Antibody Fv design against translation initiation factor 1A

A lysine on a loop of translation initiation factor 1A from Saccharolobus islandicus was the most distinctive residue of the site, reaching between the antibody's variable domains into a cluster of acidic side chains. All structures and effects on binding described here were predicted by a model, not measured at the bench.

Target sequence: MPKKDRAQEAPSRDVPKPEEGQTICVVKKMLGGDHLVVLCMDGKERLARIPGKIRKKMWMREGDVVLVGIWDFQPNRCDILYKYGNDEIKRLVNENIISREVIDQLRG

Starting design: VH: QVQLVQSGAEVKKPGASVKVSCKASGYTDDGDKIEWVRQAPRQGLEWMGEINEKDGFTRLNQKFKDRVTMTRDTSTSTVYMELSSLRSEDTAVYYCARDPGEENEEYWGQGTLVTVSS VL: DIVMTQTPLSLSVTPGQPASISCRSSQSLLEIFGDTLLYWYLHKPGQPPQLLIYEASNRASGVPDRFSGSGSGTDFTLKISRVEAEDVGVYYCMQDLGYSATFGGGTKVEIK

Structure prediction before any mutation:
């Protein structure tokens, strides 16, 4: 079932950028349930969670570029905070937040 | 019918540990998280943590991180919550609950009273 | 931790009259898929808690249509359009976005 606001985002003037405790990663593997494996800019592989009680169909794919929040007390774990679209990835590259080269390397 | 059946009431002394079981049966969907919530006398609800039955990964309330352990036995469809170094303020009813699956129903165990007295 | 603040602490309601409970979170509860991770529970003594509303505004299975949830961001409301005797208990909001899920302090609803 589609959610009322799921397919539509509010207009954004800026693309979310990493703040303290956050980084950009690429989705490497779907583990089933609410967990994924991501490979992050710092070269570290992490177990990522999608928050929420209600089971949802996963619309994440291998190669998706995501913003994550790293768990302070268990830094090999993180929460998915945002999924970047293609136009947003171009903006991150243009603003030197991450290079196309790094994205390509993380995607493999 | 989905049922969550918890182990019976326990009386413990301060400093001991308690392990409460939650056995699930009758699942018709693939929802897979079990959460633990407690309520002390005259207090509100308090979330203790969750365990994902499929992969065993846990998310624990930082308040309890060193005192709470959650485990599963997939062969018996049972999850366990163990609370160590018990204090009198740990006296509470402990509930397990299965997060809603595709059917949007949340199922709860009957509750387990744990009394910690000196 | 995300702090959940409920008001009022208690309500005494004439049967058939509406009731409204407020919940405020210390940060936005919106997540990546556009859903708001705010839940309402009713806890009656001697029974387990019961999920009433999930993701701010959706009624859980079997919950009467006199219950409705609304709100977004950090400010949320549970409304009971006509309070019935079986609605007596303590109502809790809960968020499931943060590292730890947290409940509000509860609102006791009584019939006067």
């Amino acid at each position: 079932m589609p959610k009322k606001d799921r397919a539509q985002e509010a207009p954004s003037r800026d693309v979310p950028k990493p703040e303290e405790g956050q980084t950009i990663c690429v989705v490497k593997k779907m583990l089933g349930g609410d967990h994924l494996v991501v490979l992050c800019m710092d070269g570290k592989e992490r177990l990522a969670r999608i928050p929420g009680k209600i089971r949802k169909k996963m619309w994440m794919r291998e190669g998706d570029v995501v913003l994550v929040g790293i768990w302070d007390f268990q830094p090999n774990r993180c929460d998915i905070l945002y999924k970047y679209g293609n136009d947003e990835i171009k903006r991150l590259v243009n603003e030197n937040i991450i290079s196309r080269e790094v994205i390509d390397q993380l995607r493999g | 019918q989905v049922q969550l059946v918890q182990s019976g009431a326990e009386v413990k002394k301060p400093g001991a540990s308690v392990k409460v079981s939650c056995k699930a049966s009758g699942y018709t969907d693939d929802g897979d998280k079990i959460e633990w919530v407690r309520q002390a006398p005259r207090q509100g609800l308090e979330w203790m943590g969750e365990i994902n039955e499929k992969d065993g990964f846990t998310r624990l309330n930082q308040k309890f991180k060193d005192r709470v352990t959650m485990t599963r036995d997939t062969s018996t469809s049972t999850v366990y919550m163990e609370l160590s170094s018990l204090r009198s303020e740990d006296t509470a009813v402990y509930y397990c609950a299965r997060d809603p699956g595709e059917e949007n129903e949340e199922y709860w165990g009957q509750g387990t009273l744990v009394t910690v007295s000196s | 931790d995300i702090v959940m603040t409920q008001t009022p602490l208690s309500l005494s309601v004439t049967p058939g009259q509406p009731a409204s409970i407020s919940c405020r979170s210390s940060q936005s509860l919106l997540e990546i898929f556009g859903d708001t991770l705010l839940y309402w529970y009713l806890h009656k003594p001697g029974q387990p808690p019961q999920l009433l509303i999930y993701e701010a505004s959706n009624r859980a299975s079997g919950v009467p249509d006199r219950f409705s949830g609304s709100g977004s961001g950090t400010d949320f409301t549970l409304k009971i359009s006509r309070v019935e005797a079986e609605d007596v208990g303590v109502y809790y909001c809960m968020q499931d976005l943060g590292y730890s899920a947290t409940f509000g302090g509860g609102t006791k609803v009584e019939i006067k």

Numbering runs sequentially along each chain, with no antibody scheme. Binder residues are marked VH or VL, and unmarked residues belong to the target. The lysine, Lys53, began with salt bridges to VH Glu35, VH Asp99 and VH Glu106. CDR-H2 lay against His35 and Leu47, and CDR-L1 against the strand from Leu81 to Lys83. A script chose the replacements and applied each set to the current lead, initially the starting design.

Round 1 made VH p.Phe57Trp + VL p.Asp96Leu and ranked far worse. VH Phe57 in CDR-H2 had rested on His35 and Leu47, and VL Asp96 in CDR-L3 on Lys53. The variant could not be placed reliably, so its contacts were unknown. Removing an acid beside the lysine may have been costly, or the larger ring may have fitted poorly.

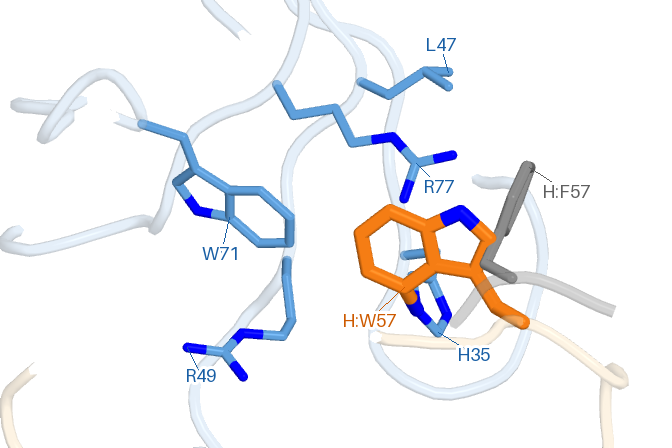
VH p.Phe57Trp is shown with the old side chain in gray, the new one in orange, and target His35, Leu47, Arg49, Trp71 and Arg77 in blue. The close-ups each come from a single predicted structure, whose polar contacts are dashed; the text counts only contacts that most of the models share.

In round 2, VH p.Phe57Tyr + VL p.Phe33Gln ranked better and became the current lead. VH Tyr57 kept the packing on His35 and Leu47 and extended it to Leu31. In CDR-L1, VL Phe33 had lain against Ile50 and Trp59, whereas the glutamine hydrogen-bonded to the Leu81 backbone and leaned on Tyr82. VH Asp32 also gained a salt bridge to Arg55. Either the wider packing or the new polar contacts could have helped.

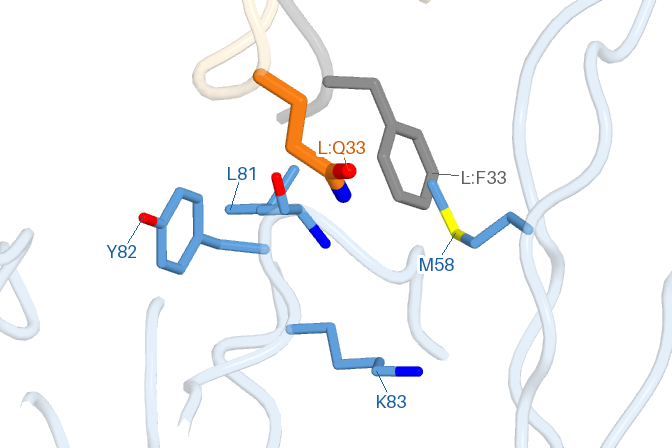
VL p.Phe33Gln appears with target Met58, Leu81, Tyr82 and Lys83, the old binder laid onto the new pose.

Round 3 combined VH p.Asp99Gln + VH p.Gly101Trp + VH p.Glu106Asp in CDR-H3, and the result ranked worse. VH Gln99 lay against Lys53 and Ile54 without the former salt bridge, and the shorter VH Asp106 no longer held Lys53. VH Trp101 spread over Gly33, Asp34, Arg55 and Lys56 in place of the glycine's backbone hydrogen bond to Arg55, and the pose shifted. The added packing apparently did not make up for the lost charge pairing, although the tryptophan may itself have been disruptive.

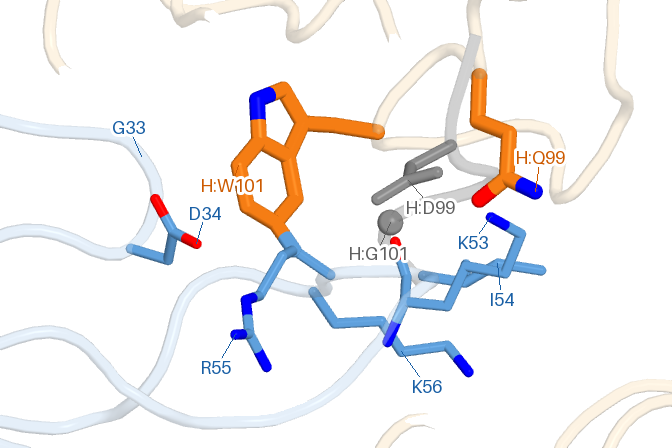
VH p.Gly101Trp + VH p.Asp99Gln are drawn with target Gly33, Asp34 and Lys53 through Lys56.

With VH p.Asn104Gly + VL p.Gln33Phe + VL p.Asp35Asn, round 4 ranked about the same, and the current lead stayed. VH Gly104 gave up a faint contact with Ile54, VL Phe33 met Met58 instead of Leu81 and Tyr82, and VL position 35 had no steady partner before or after. The glutamine's backbone hydrogen bond therefore looked dispensable, unless the other changes had compensated.

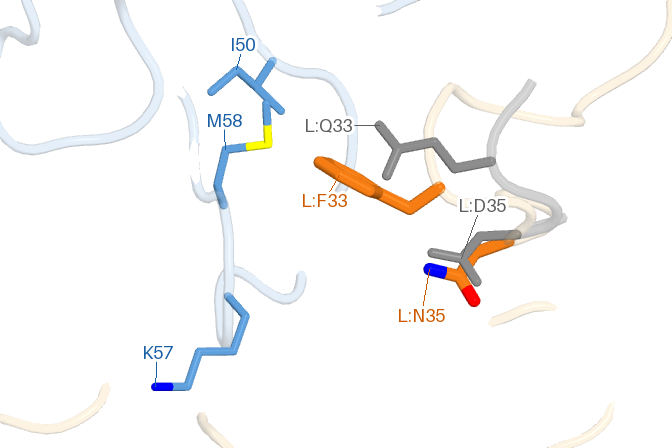
VL p.Gln33Phe + VL p.Asp35Asn appear with target Ile50, Lys57 and Met58, the old binder superimposed on the new pose.

Round 5, VH p.Gly31Ser, left the ranking essentially unchanged and was not kept. The CDR-H1 serine grazed Arg55, where glycine had made no lasting contact. Arg55 gained hydrogen bonds to the neighbouring binder backbone but lost its salt bridge with VH Asp32, possibly an even trade.

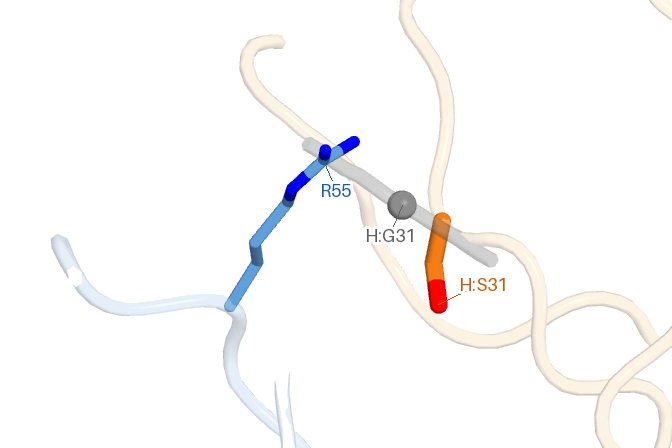
VH p.Gly31Ser is shown beside target Arg55.

Round 6 paired VH p.Glu103Met + VL p.Asp96Gln and ranked far worse. VH Glu103 had only brushed Ile54, as VL Asp96 had Gly52 and Lys53, and the variant gave no trustworthy pose. Such light contacts did not explain the drop. Rounds 1 and 6 both removed VL Asp96, suggesting that its charge near Lys53 mattered, but neither changed it alone.

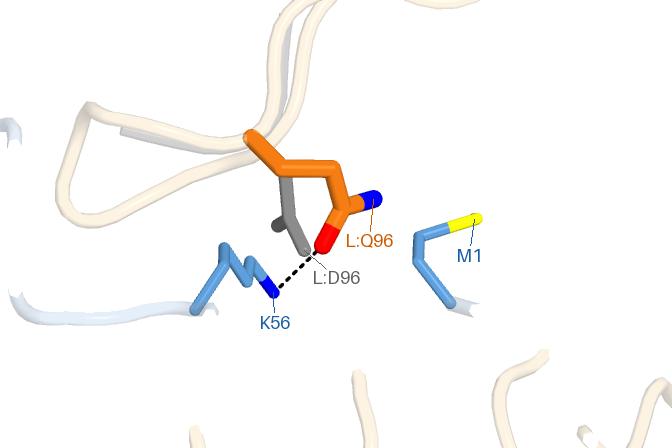
VL p.Asp96Gln appears with target Met1 and Lys56, the old binder laid onto the new pose.

In round 7, VH p.Asp99Glu + VH p.Glu103His + VL p.Gln33Tyr ranked about level with the current lead, which was retained. VH Glu99 preserved the salt bridge to Lys53, so the longer acid seemed acceptable. VH His103 lost the slight contact with Ile54. VL Tyr33 lay against Met58, Tyr82 and Lys83 and hydrogen-bonded to the backbone of Lys83 instead of Leu81. Losing VH Glu103 was tolerated here, which pointed further toward VL Asp96 in round 6.

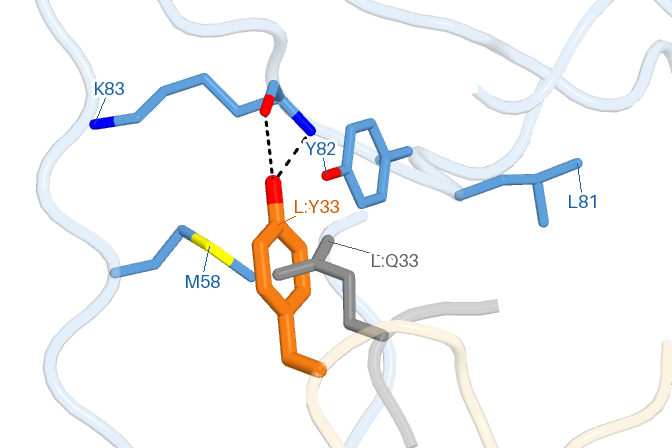
VL p.Gln33Tyr is drawn with target Met58, Leu81, Tyr82 and Lys83.

Round 8 brought VH p.Asp29Phe + VH p.Pro100Ser + VL p.Gln33Phe, a set that ranked far worse. No dependable pose emerged. VH Asp29 had lacked a steady partner, VH Pro100 had sat on Ile54, and VL Gln33 had held Leu81 and Tyr82. Since VL Phe33 was tolerated in round 4, the likelier causes were the loss of the rigid CDR-H3 proline or the new aromatic in CDR-H1.

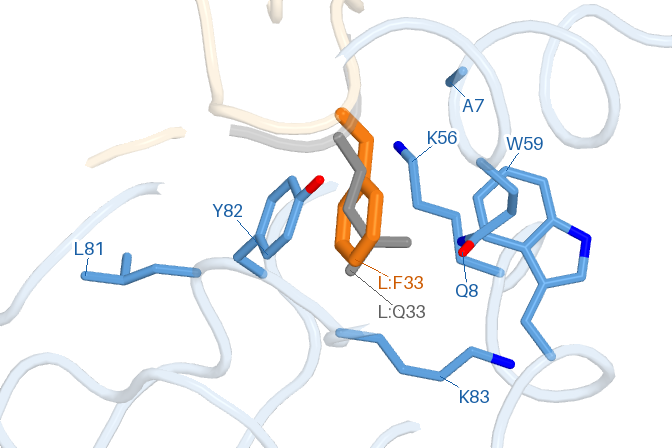
VL p.Gln33Phe is shown with target residues including Lys56, Trp59, Leu81, Tyr82 and Lys83.

The framework replacement of round 9, VL p.Tyr54Ile, probably ranked worse. Both side chains packed against target Ile54, so the local contacts offered no clear explanation. Farther away, salt bridges formed to Arg55 and Lys57, while VH Asn52 lost its hydrogen bond to Asp34.

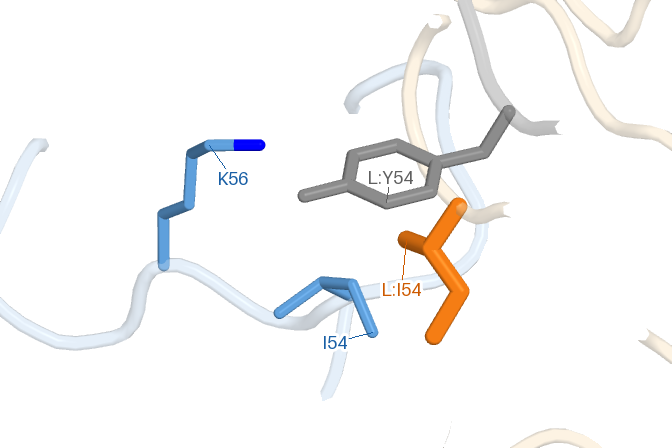
VL p.Tyr54Ile is drawn beside target Ile54 and Lys56.

Round 10 introduced VL p.Gly98Glu in CDR-L3 and ranked worse. A glancing contact with Arg49 became a hydrogen bond, but through the binder's backbone, and the new carboxylate formed no salt bridge. VH Asp32 and VH Asn52 lost their bonds to Arg55 and Asp34, respectively, although round 5 had tolerated those losses. An unpaired charge or reduced loop flexibility may have been responsible.

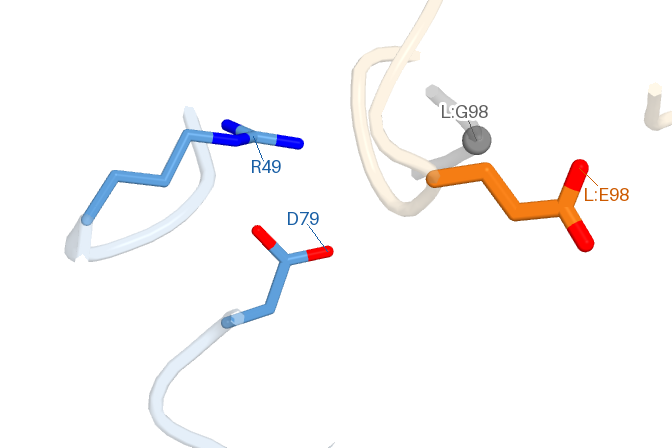
VL p.Gly98Glu appears with target Arg49 and Asp79.

VH p.Tyr57Met, in round 11, made little difference to the ranking and was not carried forward. Methionine covered Leu31, His35 and Leu47 as tyrosine had. This patch seemed to need nonpolar packing more than a ring or a hydroxyl.

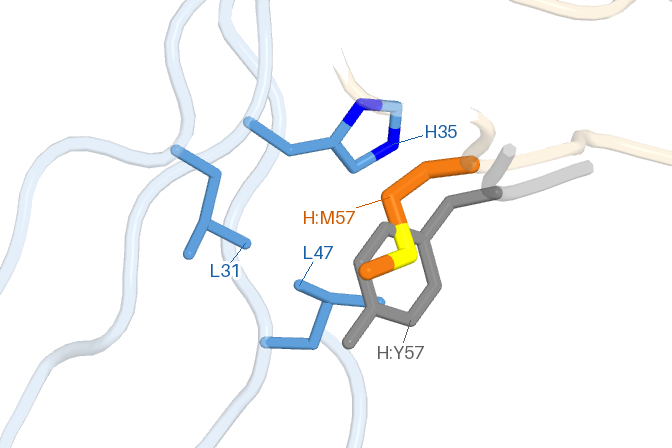
VH p.Tyr57Met is shown with target Leu31, His35 and Leu47.

Round 12 applied VH p.Asn104Leu + VL p.Ile32Phe + VL p.Tyr99Asn, which ranked better and replaced the round 2 design as the current lead. VL Ile32 had touched Pro16, Leu81 and Tyr82, while the phenylalanine settled among Ile50, Met60, Ile80, Leu81, Tyr82 and Lys83. VL Asn99 stayed on Trp71 and added a hydrogen bond to Asp79, and VH Leu104 only skimmed Ile54, like its predecessor. A flat, nonpolar ring filling a largely hydrophobic patch was a plausible reason for the gain, though no variant isolated it.

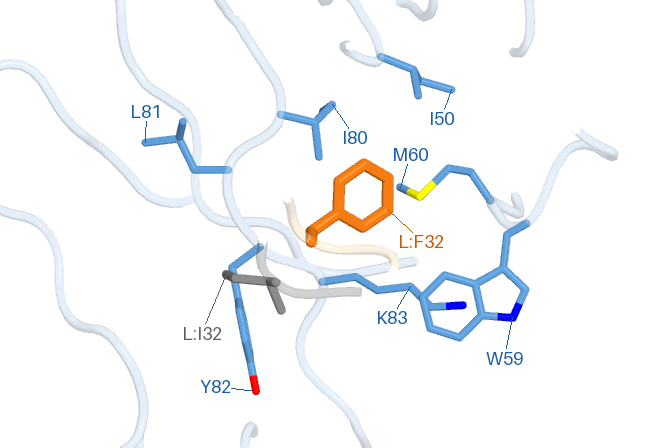
VL p.Ile32Phe appears with target Ile50, Trp59, Met60 and Ile80 through Lys83, the old binder overlaid on the new pose.

In round 13, VH p.Asp99Glu + VL p.Asp35Asn + VL p.Asn99Asp ranked worse. VH Glu99 again kept the salt bridge to Lys53. VL Asp35 paired with Lys56 in the current lead, and the neutral asparagine barely reached it. VL Asp99 gave up the contacts with Trp71 and Asp79 for a position where its charge faced those of Asp72 and Asp79. That repulsion and the lost salt bridge were both reasonable suspects.

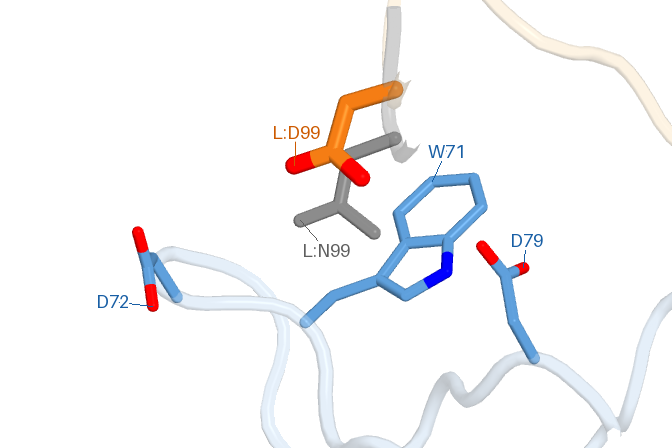
VL p.Asn99Asp is drawn with target Trp71, Asp72 and Asp79.

Round 14, VH p.Lys54Glu + VL p.Phe32Tyr, ranked far worse. VH Glu54 removed a positive charge close to Arg55 but found no steady partner. VL Tyr32 remained on Leu81 and Tyr82 but left Ile50, Met60, Ile80 and Lys83, instead touching Leu67 and hydrogen-bonding to Gln22. The hydroxyl may have been too polar for the hydrophobic patch, though the VH replacement could have contributed.

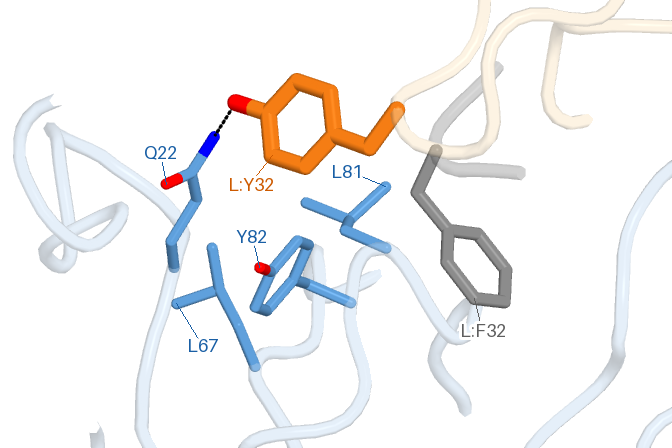
VL p.Phe32Tyr appears with target Gln22, Leu67, Leu81 and Tyr82, the old binder laid onto the new pose.

Round 15 made VH p.Asp55Leu in CDR-H2, and the design ranked better, becoming the current lead. The aspartate had hydrogen-bonded to His35 but sat close to the like charge of Asp34. Leucine made only light contact with Leu31, Gly32 and His35, and elsewhere VL Asn99 lost its hold on Trp71 and Asp79. With so little new packing, relief of charge repulsion was the likeliest explanation.

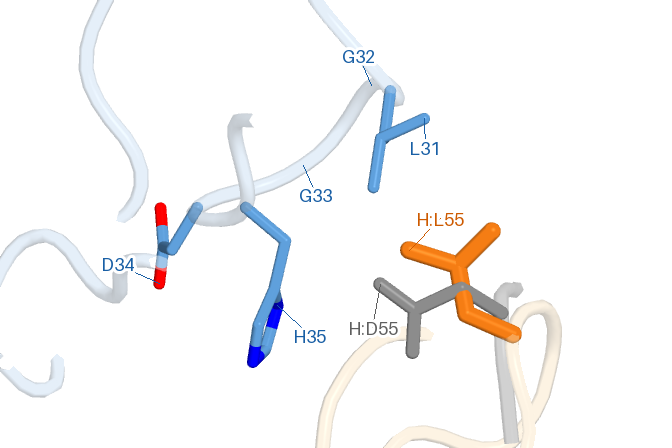
VH p.Asp55Leu is shown with target Leu31 through His35.

The round 15 design was the best overall, carrying VH p.Asp55Leu + VH p.Phe57Tyr + VH p.Asn104Leu + VL p.Ile32Phe + VL p.Phe33Gln + VL p.Tyr99Asn. It ranked far better than the start, and its interface was predicted with moderate confidence.

Final design: VH: QVQLVQSGAEVKKPGASVKVSCKASGYTDDGDKIEWVRQAPRQGLEWMGEINEKLGYTRLNQKFKDRVTMTRDTSTSTVYMELSSLRSEDTAVYYCARDPGEELEEYWGQGTLVTVSS VL: DIVMTQTPLSLSVTPGQPASISCRSSQSLLEFQGDTLLYWYLHKPGQPPQLLIYEASNRASGVPDRFSGSGSGTDFTLKISRVEAEDVGVYYCMQDLGNSATFGGGTKVEIK

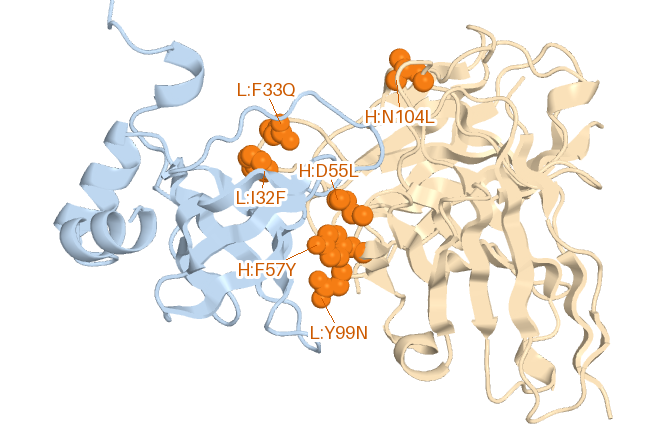
The final complex is shown with the target in pale blue, the binder in pale orange, and side chains that differ from the start as orange spheres.

The predictions favored a binder that surrounded Lys53 with acids: VH Glu35, VH Glu106, aspartate or glutamate at VH 99, and VL Asp96 alongside. Around that centre, VH Pro100 and VL Tyr54 covered Ile54, VH Asp32 paired with Arg55, VL Asp35 and VL Glu55 with Lys56, and VH Lys33 with Asp34. On the flanks they favored phenylalanine at VL 32 against Ile50, Met60 and Ile80, tyrosine or methionine at VH 57 against His35 and Leu47, and uncharged leucine at VH 55. VL 33 accepted glutamine or an aromatic.

The predictions argued against acids near Asp34, Asp72 or Asp79, against glutamate at VL 98, and probably against isoleucine at VL 54. On evidence from combined replacements only, they also disfavored stripping acids from around Lys53, losing VH Pro100, and adding a hydroxyl to the ring at VL 32.